Engineer: The target is a fibronectin type-III domain-containing protein from Strongyloidea, possibly a single domain of it.

Target sequence: MDLLEFKIEKDQKLPDSQLIVKLPYTHPSYDQFIAKVVDISSTIDPSIRDVNRTFLSSADGSGTIRIHTLQPGHKYSISIVGRKGENSSVIKEELVVMDPRVPEFTTQNSDITMHNITLRAVKNEKFLQDSFLIEYRQLEPEQSYPVLEVLDIPEQKNLEVYLGNLNPGRDYSVQVVAVKTGLKSRPWSTTLSTSQ

Starting minibinder: GMRIRRRLSGDRYEAEFDGHLVIYYVKDGELTFETLIVADDDEPQVEILSATFKIDEDEELDEEVIERYLRRFLEEAEEIIEEARREREQ

The predicted pose of the binder on its target:
Amino acid sequence: MDLLEFKIEKDQKLPDSQLIVKLPYTHPSYDQFIAKVVDISSTIDPSIRDVNRTFLSSADGSGTIRIHTLQPGHKYSISIVGRKGENSSVIKEELVVMDPRVPEFTTQNSDITMHNITLRAVKNEKFLQDSFLIEYRQLEPEQSYPVLEVLDIPEQKNLEVYLGNLNPGRDYSVQVVAVKTGLKSRPWSTTLSTSQ
Amino acid sequence: GMRIRRRLSGDRYEAEFDGHLVIYYVKDGELTFETLIVADDDEPQVEILSATFKIDEDEELDEEVIERYLRRFLEEAEEIIEEARREREQ
């Protein structure tokens, strides 16, 4: 009777790039546990059919397999395999979409006027996202603006976000998250001031 | 250049290229490479990178062609190693 369940969880600190496979206690039927990882969001290269990453750990009760260096916003097929000598069997298969990762934004002095702020970022070509959500608000007196959604254009490496209709000489709190299939990144956050 | 070190069971070959040790084989008209990746000296787990390439039906797999695919495979391996290093520093 094998009612113990293998768990595949996103890393708490790096939910956009790491998974933790929680293994049950030592299982006498296996010498080794294997996590086979296939990126099913990979770009089309006609010469490559698939790329596999295999992570191996002893079944001696070490407890975890760390699947690292995954790509933000990508979908992966994870297969957990138990091995005894040369025999193996698939224990569990699971699809996981990794959290997206928002790029770092910058703002030059010329991007800030009395009424406008432009945020700029260079996207990582390997990261996947559907859109970016921008929340911004005046700090004092408090004034909220509608959330701005910017759809991702995969072919464009440079990202520009325009915040308009701002008041002169005010401090603004700005947060940006990347979104992939409803999953949100950690925010990029800053405080910026308009010209007087 | 690529240097074949030995033949293994099941028509697999162990080869060396630029200090990397790889295993390759052909199955069902597809070329597969495998190599071990050590991302961290202190990690108890082992990682195997593998990639399978589709081969054009009229392309013969001599050592020069195989080496061309091997170069591409090793570029992926090095990128993973570099990314893993950056990830640990975060």

Analyst: All structures and binding effects here are computational predictions; none was measured experimentally.

Engineer: A variant combines E30→Y and E47→H. The binder's E30, in strand 4, forms a salt bridge with target R49. Its E47, in strand 5, pairs with target R53, rests against F55 and hydrogen-bonds to H68. How should complex formation respond?

Analyst: It is predicted to be disfavoured, with no reliable docking arrangement. Removing two negative charges that face arginines is a likely cause, though neither mutation can be blamed individually.

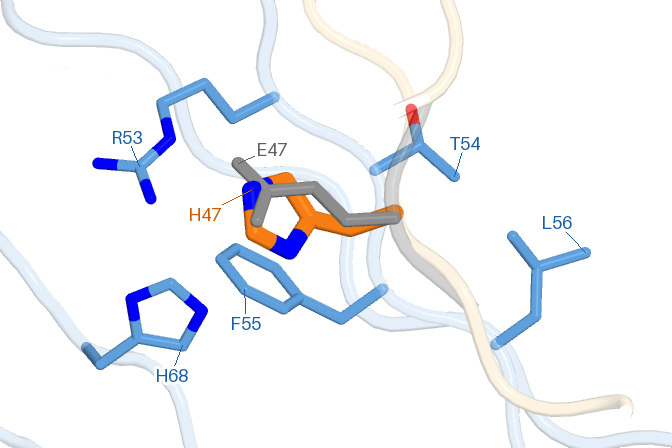
E47→H laid onto the earlier design's pose near target R53, F55 and H68, with the old side chain gray, the new one orange and target residues blue. In every panel, a dashed line is a polar contact in that particular model; the text follows the consensus of the predictions, so the two can differ.

Engineer: Binder E43 sits in a loop and has no lasting target contact. Can you tell me whether E43→Q improves or worsens binding?

Analyst: Neither; the prediction looks neutral. Glutamine makes no lasting contact either, so the charge here seems dispensable. The starting design remains the incumbent.

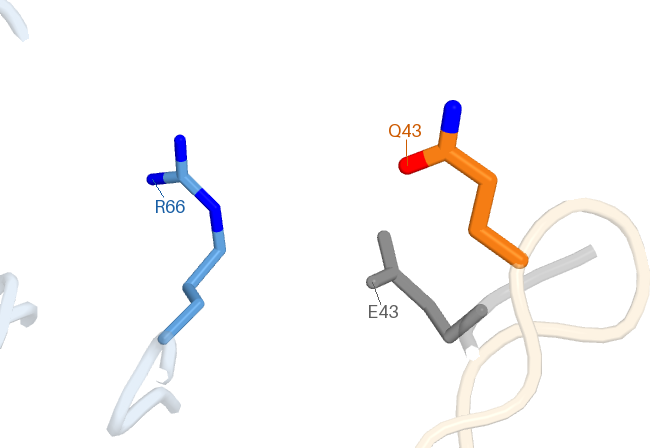
E43→Q, with target R66.

Engineer: The binder's loop residue Q45 lies against target R66 and hydrogen-bonds to its backbone. Tell me whether Q45→Y affects binding.

Analyst: It seems to: predicted binding weakens, and the complex has no dependable placement. Tyrosine probably cannot reproduce the hydrogen bond of glutamine's slender, flexible side chain.

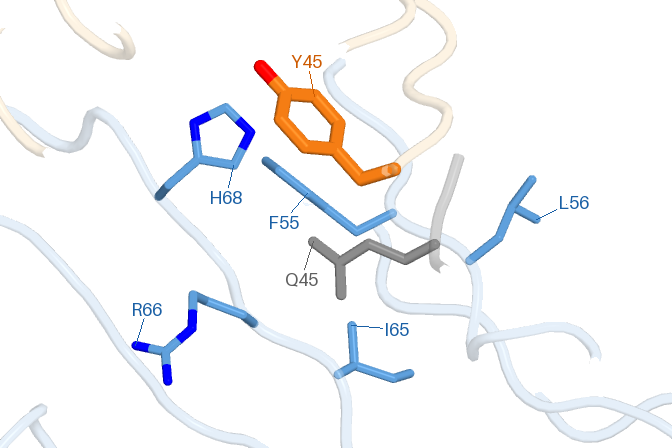
Q45→Y, with target F55, L56, I65, R66 and H68.

Engineer: Binder L49, in strand 5, only grazes target V51, N52 and R53. Does L49→R favour binding or disfavour it?

Analyst: The prediction disfavours it. Arginine just skims target N52 and R53, and binder T52 loses its backbone hydrogen bond to target D50. A polar replacement may disturb the strand pairing, and positive charge near R53 could add repulsion.

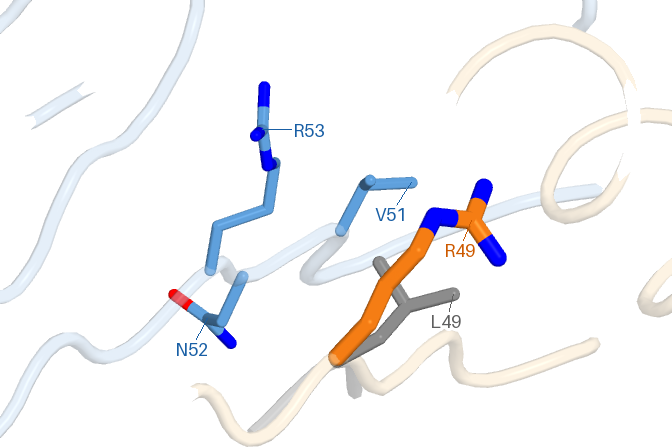
L49→R, with target V51, N52 and R53.

Engineer: Take Q45→M with I48→Y. Binder Q45 holds the backbone of target R66, while binder I48, in strand 5, pairs its backbone with target T54 and leans on L56. Predict the effect on complex formation.

Analyst: It is expected to be disfavoured, and the binder finds no convincing position. Methionine lacks glutamine's hydrogen-bonding amide, and tyrosine may crowd the paired strands. Either could be responsible.

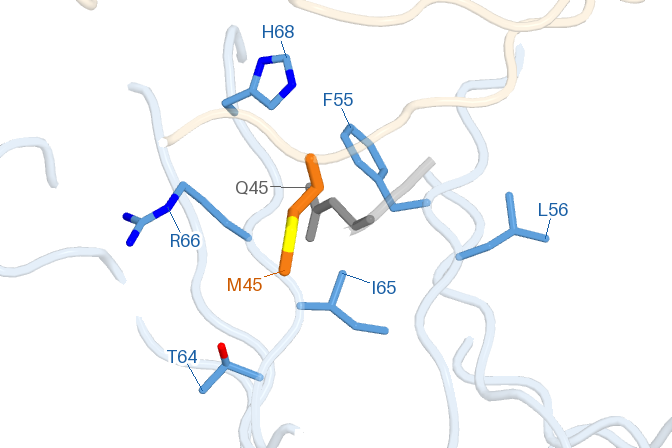
Q45→M laid onto the earlier design's pose, near target L56, I65 and R66.

Engineer: Binder V46, in strand 5, touches target L56 and shares a backbone hydrogen bond with it. Does V46→K improve or worsen binding?

Analyst: It improves predicted binding, and this variant becomes the incumbent. Lysine keeps the backbone bond but loses the side-chain packing, so the contacts do not explain the gain.

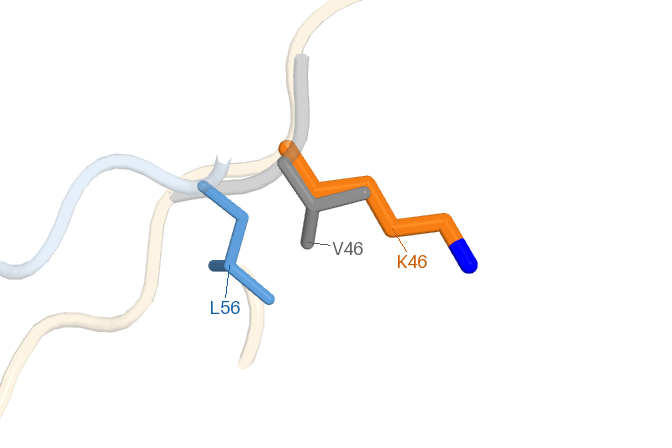
V46→K, with target L56.

Engineer: Now K46→W with E87→S. Binder K46 has that backbone bond to target L56. Binder E87, in helix 1, hydrogen-bonds to target S17, Q18 and T69, including T69's backbone. Tell me whether the pair affects binding.

Analyst: It appears to: modelled binding weakens. Tryptophan retains the backbone bond, but serine holds nothing steadily. It is probably too short to reach glutamate's partners, although tryptophan may share the blame.

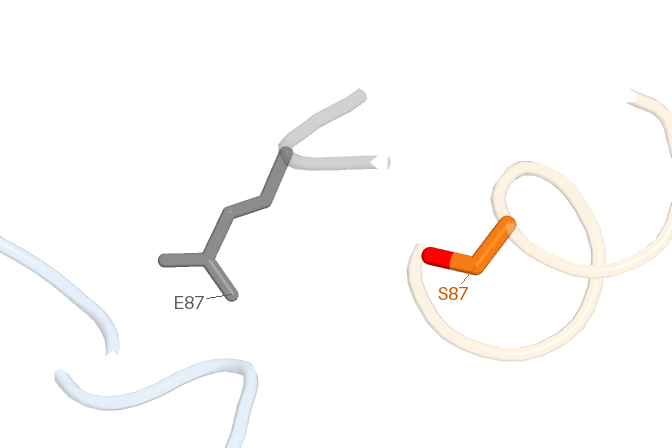
E87→S, with the old binder laid onto the new pose and no target residue near enough to draw.

Engineer: Binder I80, in helix 1, rests against target R53. Does I80→L favour binding or disfavour it?

Analyst: The prediction favours it, so L80 joins K46 in the incumbent. Leucine touches both R53 and T69 of the target, while binder E83 trades its contact with T69 for a salt bridge to target K126. Leucine branches farther from the backbone, which may fit this surface better, and it generally suits helices.

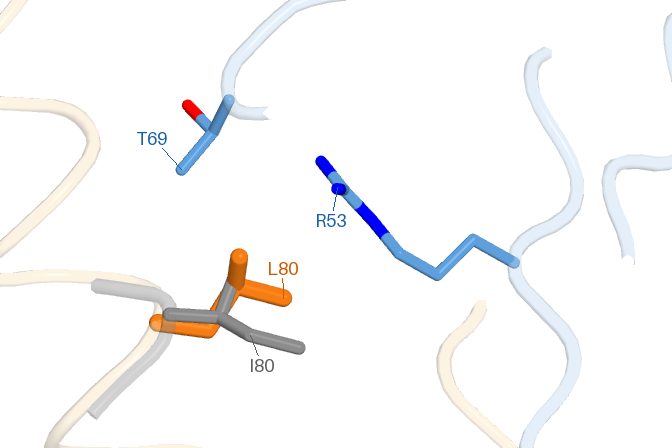
I80→L, with target R53 and T69.

Engineer: Binder S50, in strand 5, pairs backbone to backbone with target N52. What do you predict for complex formation with S50→T?

Analyst: It is predicted to be essentially unaffected, and the incumbent stays. Threonine keeps the same bond, which uses main-chain atoms and apparently tolerates an extra methyl group.

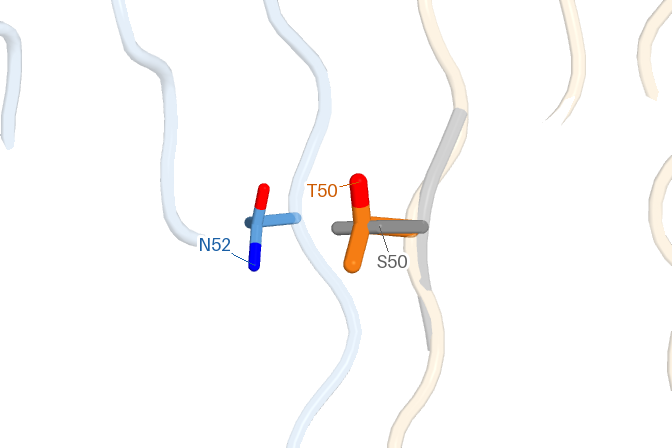
S50→T, with target N52.

Engineer: The binder's loop residue D18 has no persistent contact with the target. Is D18→A better or worse for binding?

Analyst: Neither, by prediction. Alanine is also out of contact, so there seems to be no interaction to gain or lose. D18 stays.

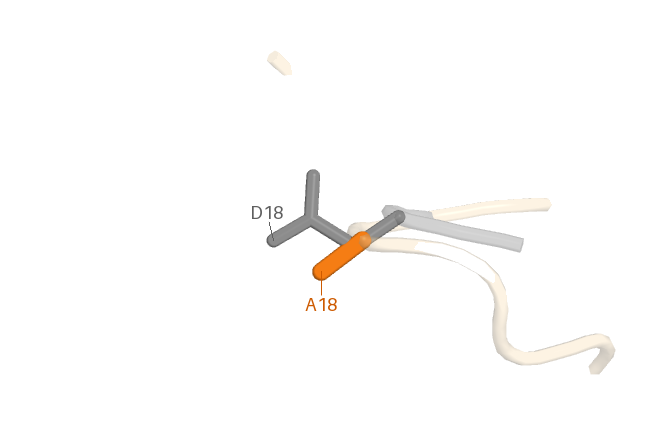
D18→A, with no target residue close enough to show.

Engineer: Binder D40 is another loop residue without a stable target partner. Tell me whether D40→E affects binding.

Analyst: It isn't predicted to. Glutamate keeps the charge and adds length, but still finds no partner. The incumbent is unchanged.

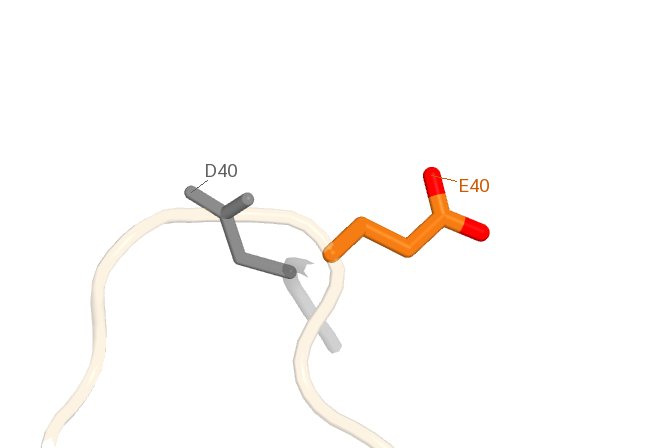
D40→E, with no target residue within drawing range.

Engineer: In the incumbent, E87 nestles against target L14 and Q18 and hydrogen-bonds to S17, Q18 and T69. Does E87→R favour binding or disfavour it?

Analyst: It strongly disfavours predicted binding. Arginine makes no sustained contact, and the salt bridge from binder E83 to target K126 disappears too. These target loops probably need a hydrogen-bond acceptor of glutamate's reach, whereas arginine is a donor and serine is short.

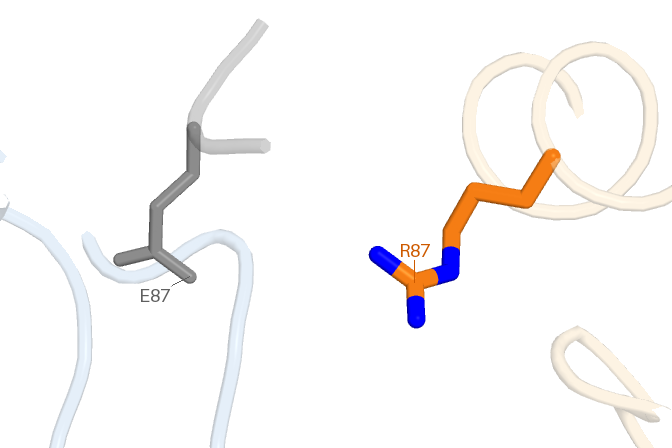
E87→R, with the old binder laid onto the new pose and no target residue near enough to draw.

Engineer: Consider E30→W with L49→H. Binder E30 lies along target R49 and forms a salt bridge with it; binder L49 brushes target V51, N52 and R53. Predict the outcome for complex formation.

Analyst: It is predicted to be disfavoured. Tryptophan still touches R49 but cannot pair with its charge, and histidine remains marginal. Contacts shift elsewhere: binder L80 leaves target T69, and binder T52 loses its backbone bond to target D50, as with L49→R. That recurrence hints that leucine supports the strand pairing, but the two mutations cannot be separated.

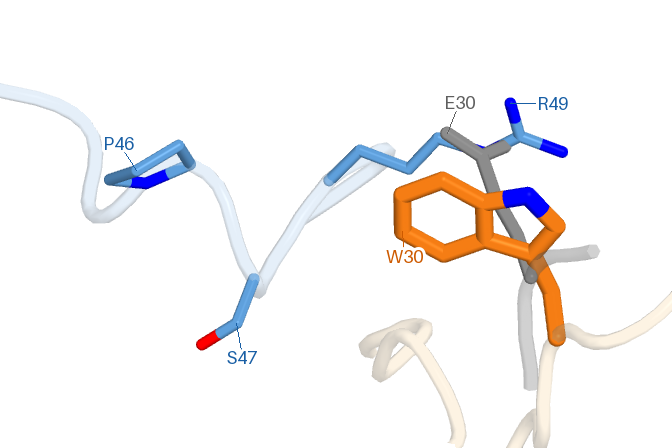
E30→W, with target P46, S47 and R49.

Engineer: The incumbent's Q45 sits against target I65 and R66 and hydrogen-bonds to the R66 backbone. Can you tell me whether Q45→F improves or worsens binding?

Analyst: It greatly worsens predicted binding, leaving no trustworthy docked arrangement. Tyrosine, methionine and phenylalanine all lack glutamine's amide, which suggests that hydrophobic bulk cannot replace that hydrogen bond.

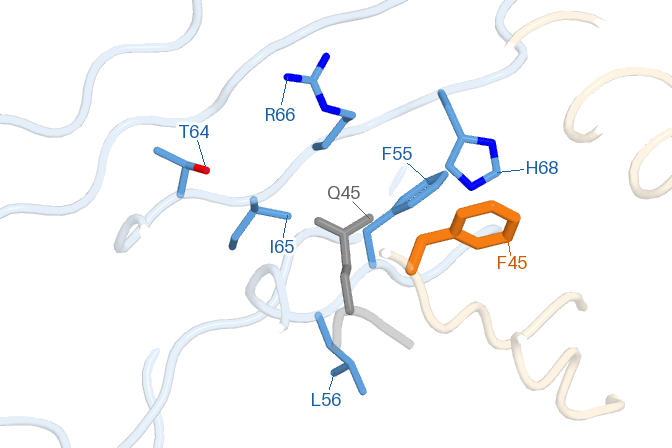
Q45→F, with target F55, L56, T64, I65, R66 and H68.

Engineer: Binder T52, in strand 5, makes backbone hydrogen bonds with target R49 and D50. Tell me whether T52→N affects binding.

Analyst: It doesn't appear to in the prediction, and T52 stays. Yet asparagine loses those bonds and only grazes target N52. Binder E30 also lets go of target R49, and binder E47 loses its bond to target H68. The contacts do not explain why so much is tolerated.

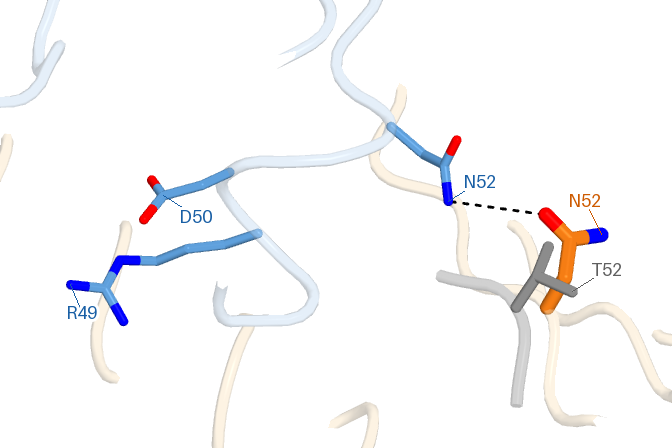
T52→N, with target R49, D50 and N52.

Engineer: A variant pairs E43→D with A51→V. The binder's loop residue E43 has no regular partner, and its A51, in strand 5, scarcely reaches target D50 and V51. Does this favour binding or disfavour it?

Analyst: It favours predicted binding, and both mutations enter the incumbent. Aspartate stays out of contact, while the new valine fits against target I48 and V51. Binder K46 now touches target L56, and binder K54 gains a hydrogen bond to the backbone of target P46. Valine suits strands and plausibly fills a hydrophobic gap, but no variant isolates its contribution.

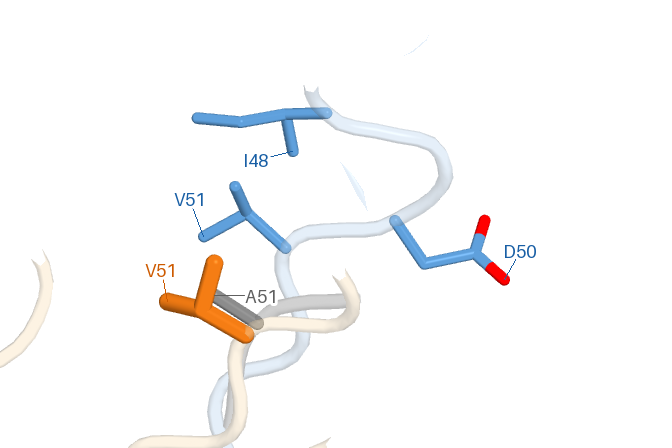
A51→V, with target I48, D50 and V51.

Engineer: Take E83→Q with E87→K, both in helix 1. Binder E83 forms a salt bridge with target K126, and binder E87 hydrogen-bonds to target S17, Q18 and T69. What is predicted for complex formation?

Analyst: It is expected to be disfavoured. Glutamine rests on target T69 without the salt bridge, and lysine makes no enduring contact. Lysine cannot accept glutamate's hydrogen bonds, in keeping with the arginine result, though losing the charge at 83 may also matter.

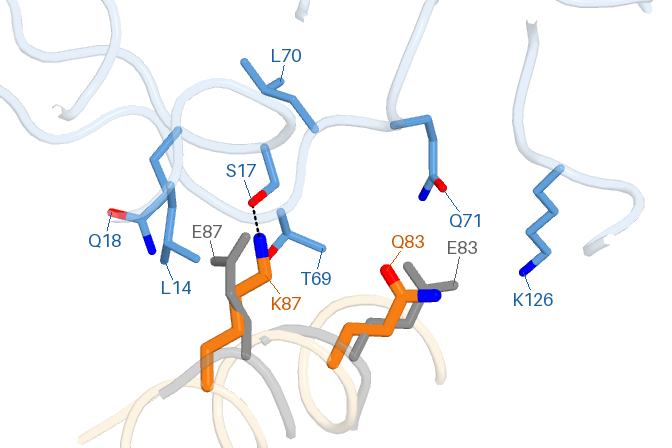
E87→K and E83→Q, with target L14, S17, Q18, T69 and K126.

Engineer: Which design comes out best overall?

Analyst: The incumbent carrying E43→D, V46→K, A51→V and I80→L. It is predicted to bind far better than the starting design, with a confidently modelled interface.

Its sequence: GMRIRRRLSGDRYEAEFDGHLVIYYVKDGELTFETLIVADDDDPQKEILSVTFKIDEDEELDEEVIERYLRRFLEEAEELIEEARREREQ

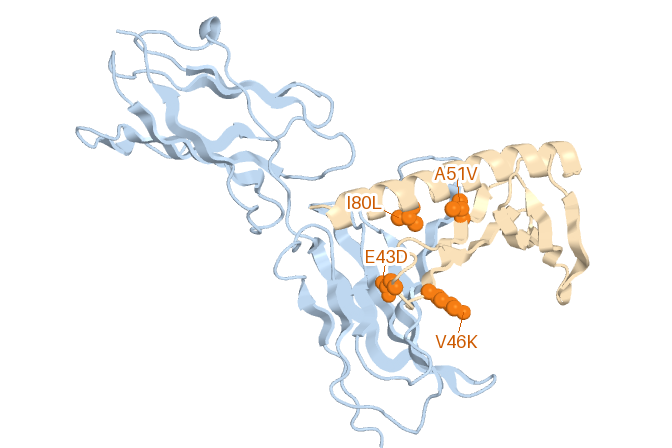
The whole final complex, with the target pale blue, the binder pale orange and side chains that differ from the start as orange spheres.

Engineer: What does this target want from a binder?

Analyst: The predictions favour a strand that pairs with the target's backbone from S47 to L56, using binder positions 46, 48, 50, 52 and 54. Around it, they favour hydrophobic side chains: binder I48 against target L56, and binder V51 and F53 against target I48. Lysine beats valine at binder position 46, for unclear reasons.

Two polar anchors have the clearest support: binder Q45 at the backbone of target R66, and binder E87 among target S17, Q18 and T69. Leucine is preferred at binder position 80, spanning target R53 and T69. The best design also matches charges, with binder E30, E47, E83 and R72 facing target R49, R53, K126 and D45 respectively, though none of those binder residues was changed alone.

The predictions argue against aromatic rings at binder position 45, positive charge at 87 and arginine at 49, and, less directly, against removing the acids that face the target's basic residues. The single changes at binder loop positions 18, 40 and 43, and at strand positions 50 and 52, make little predicted difference.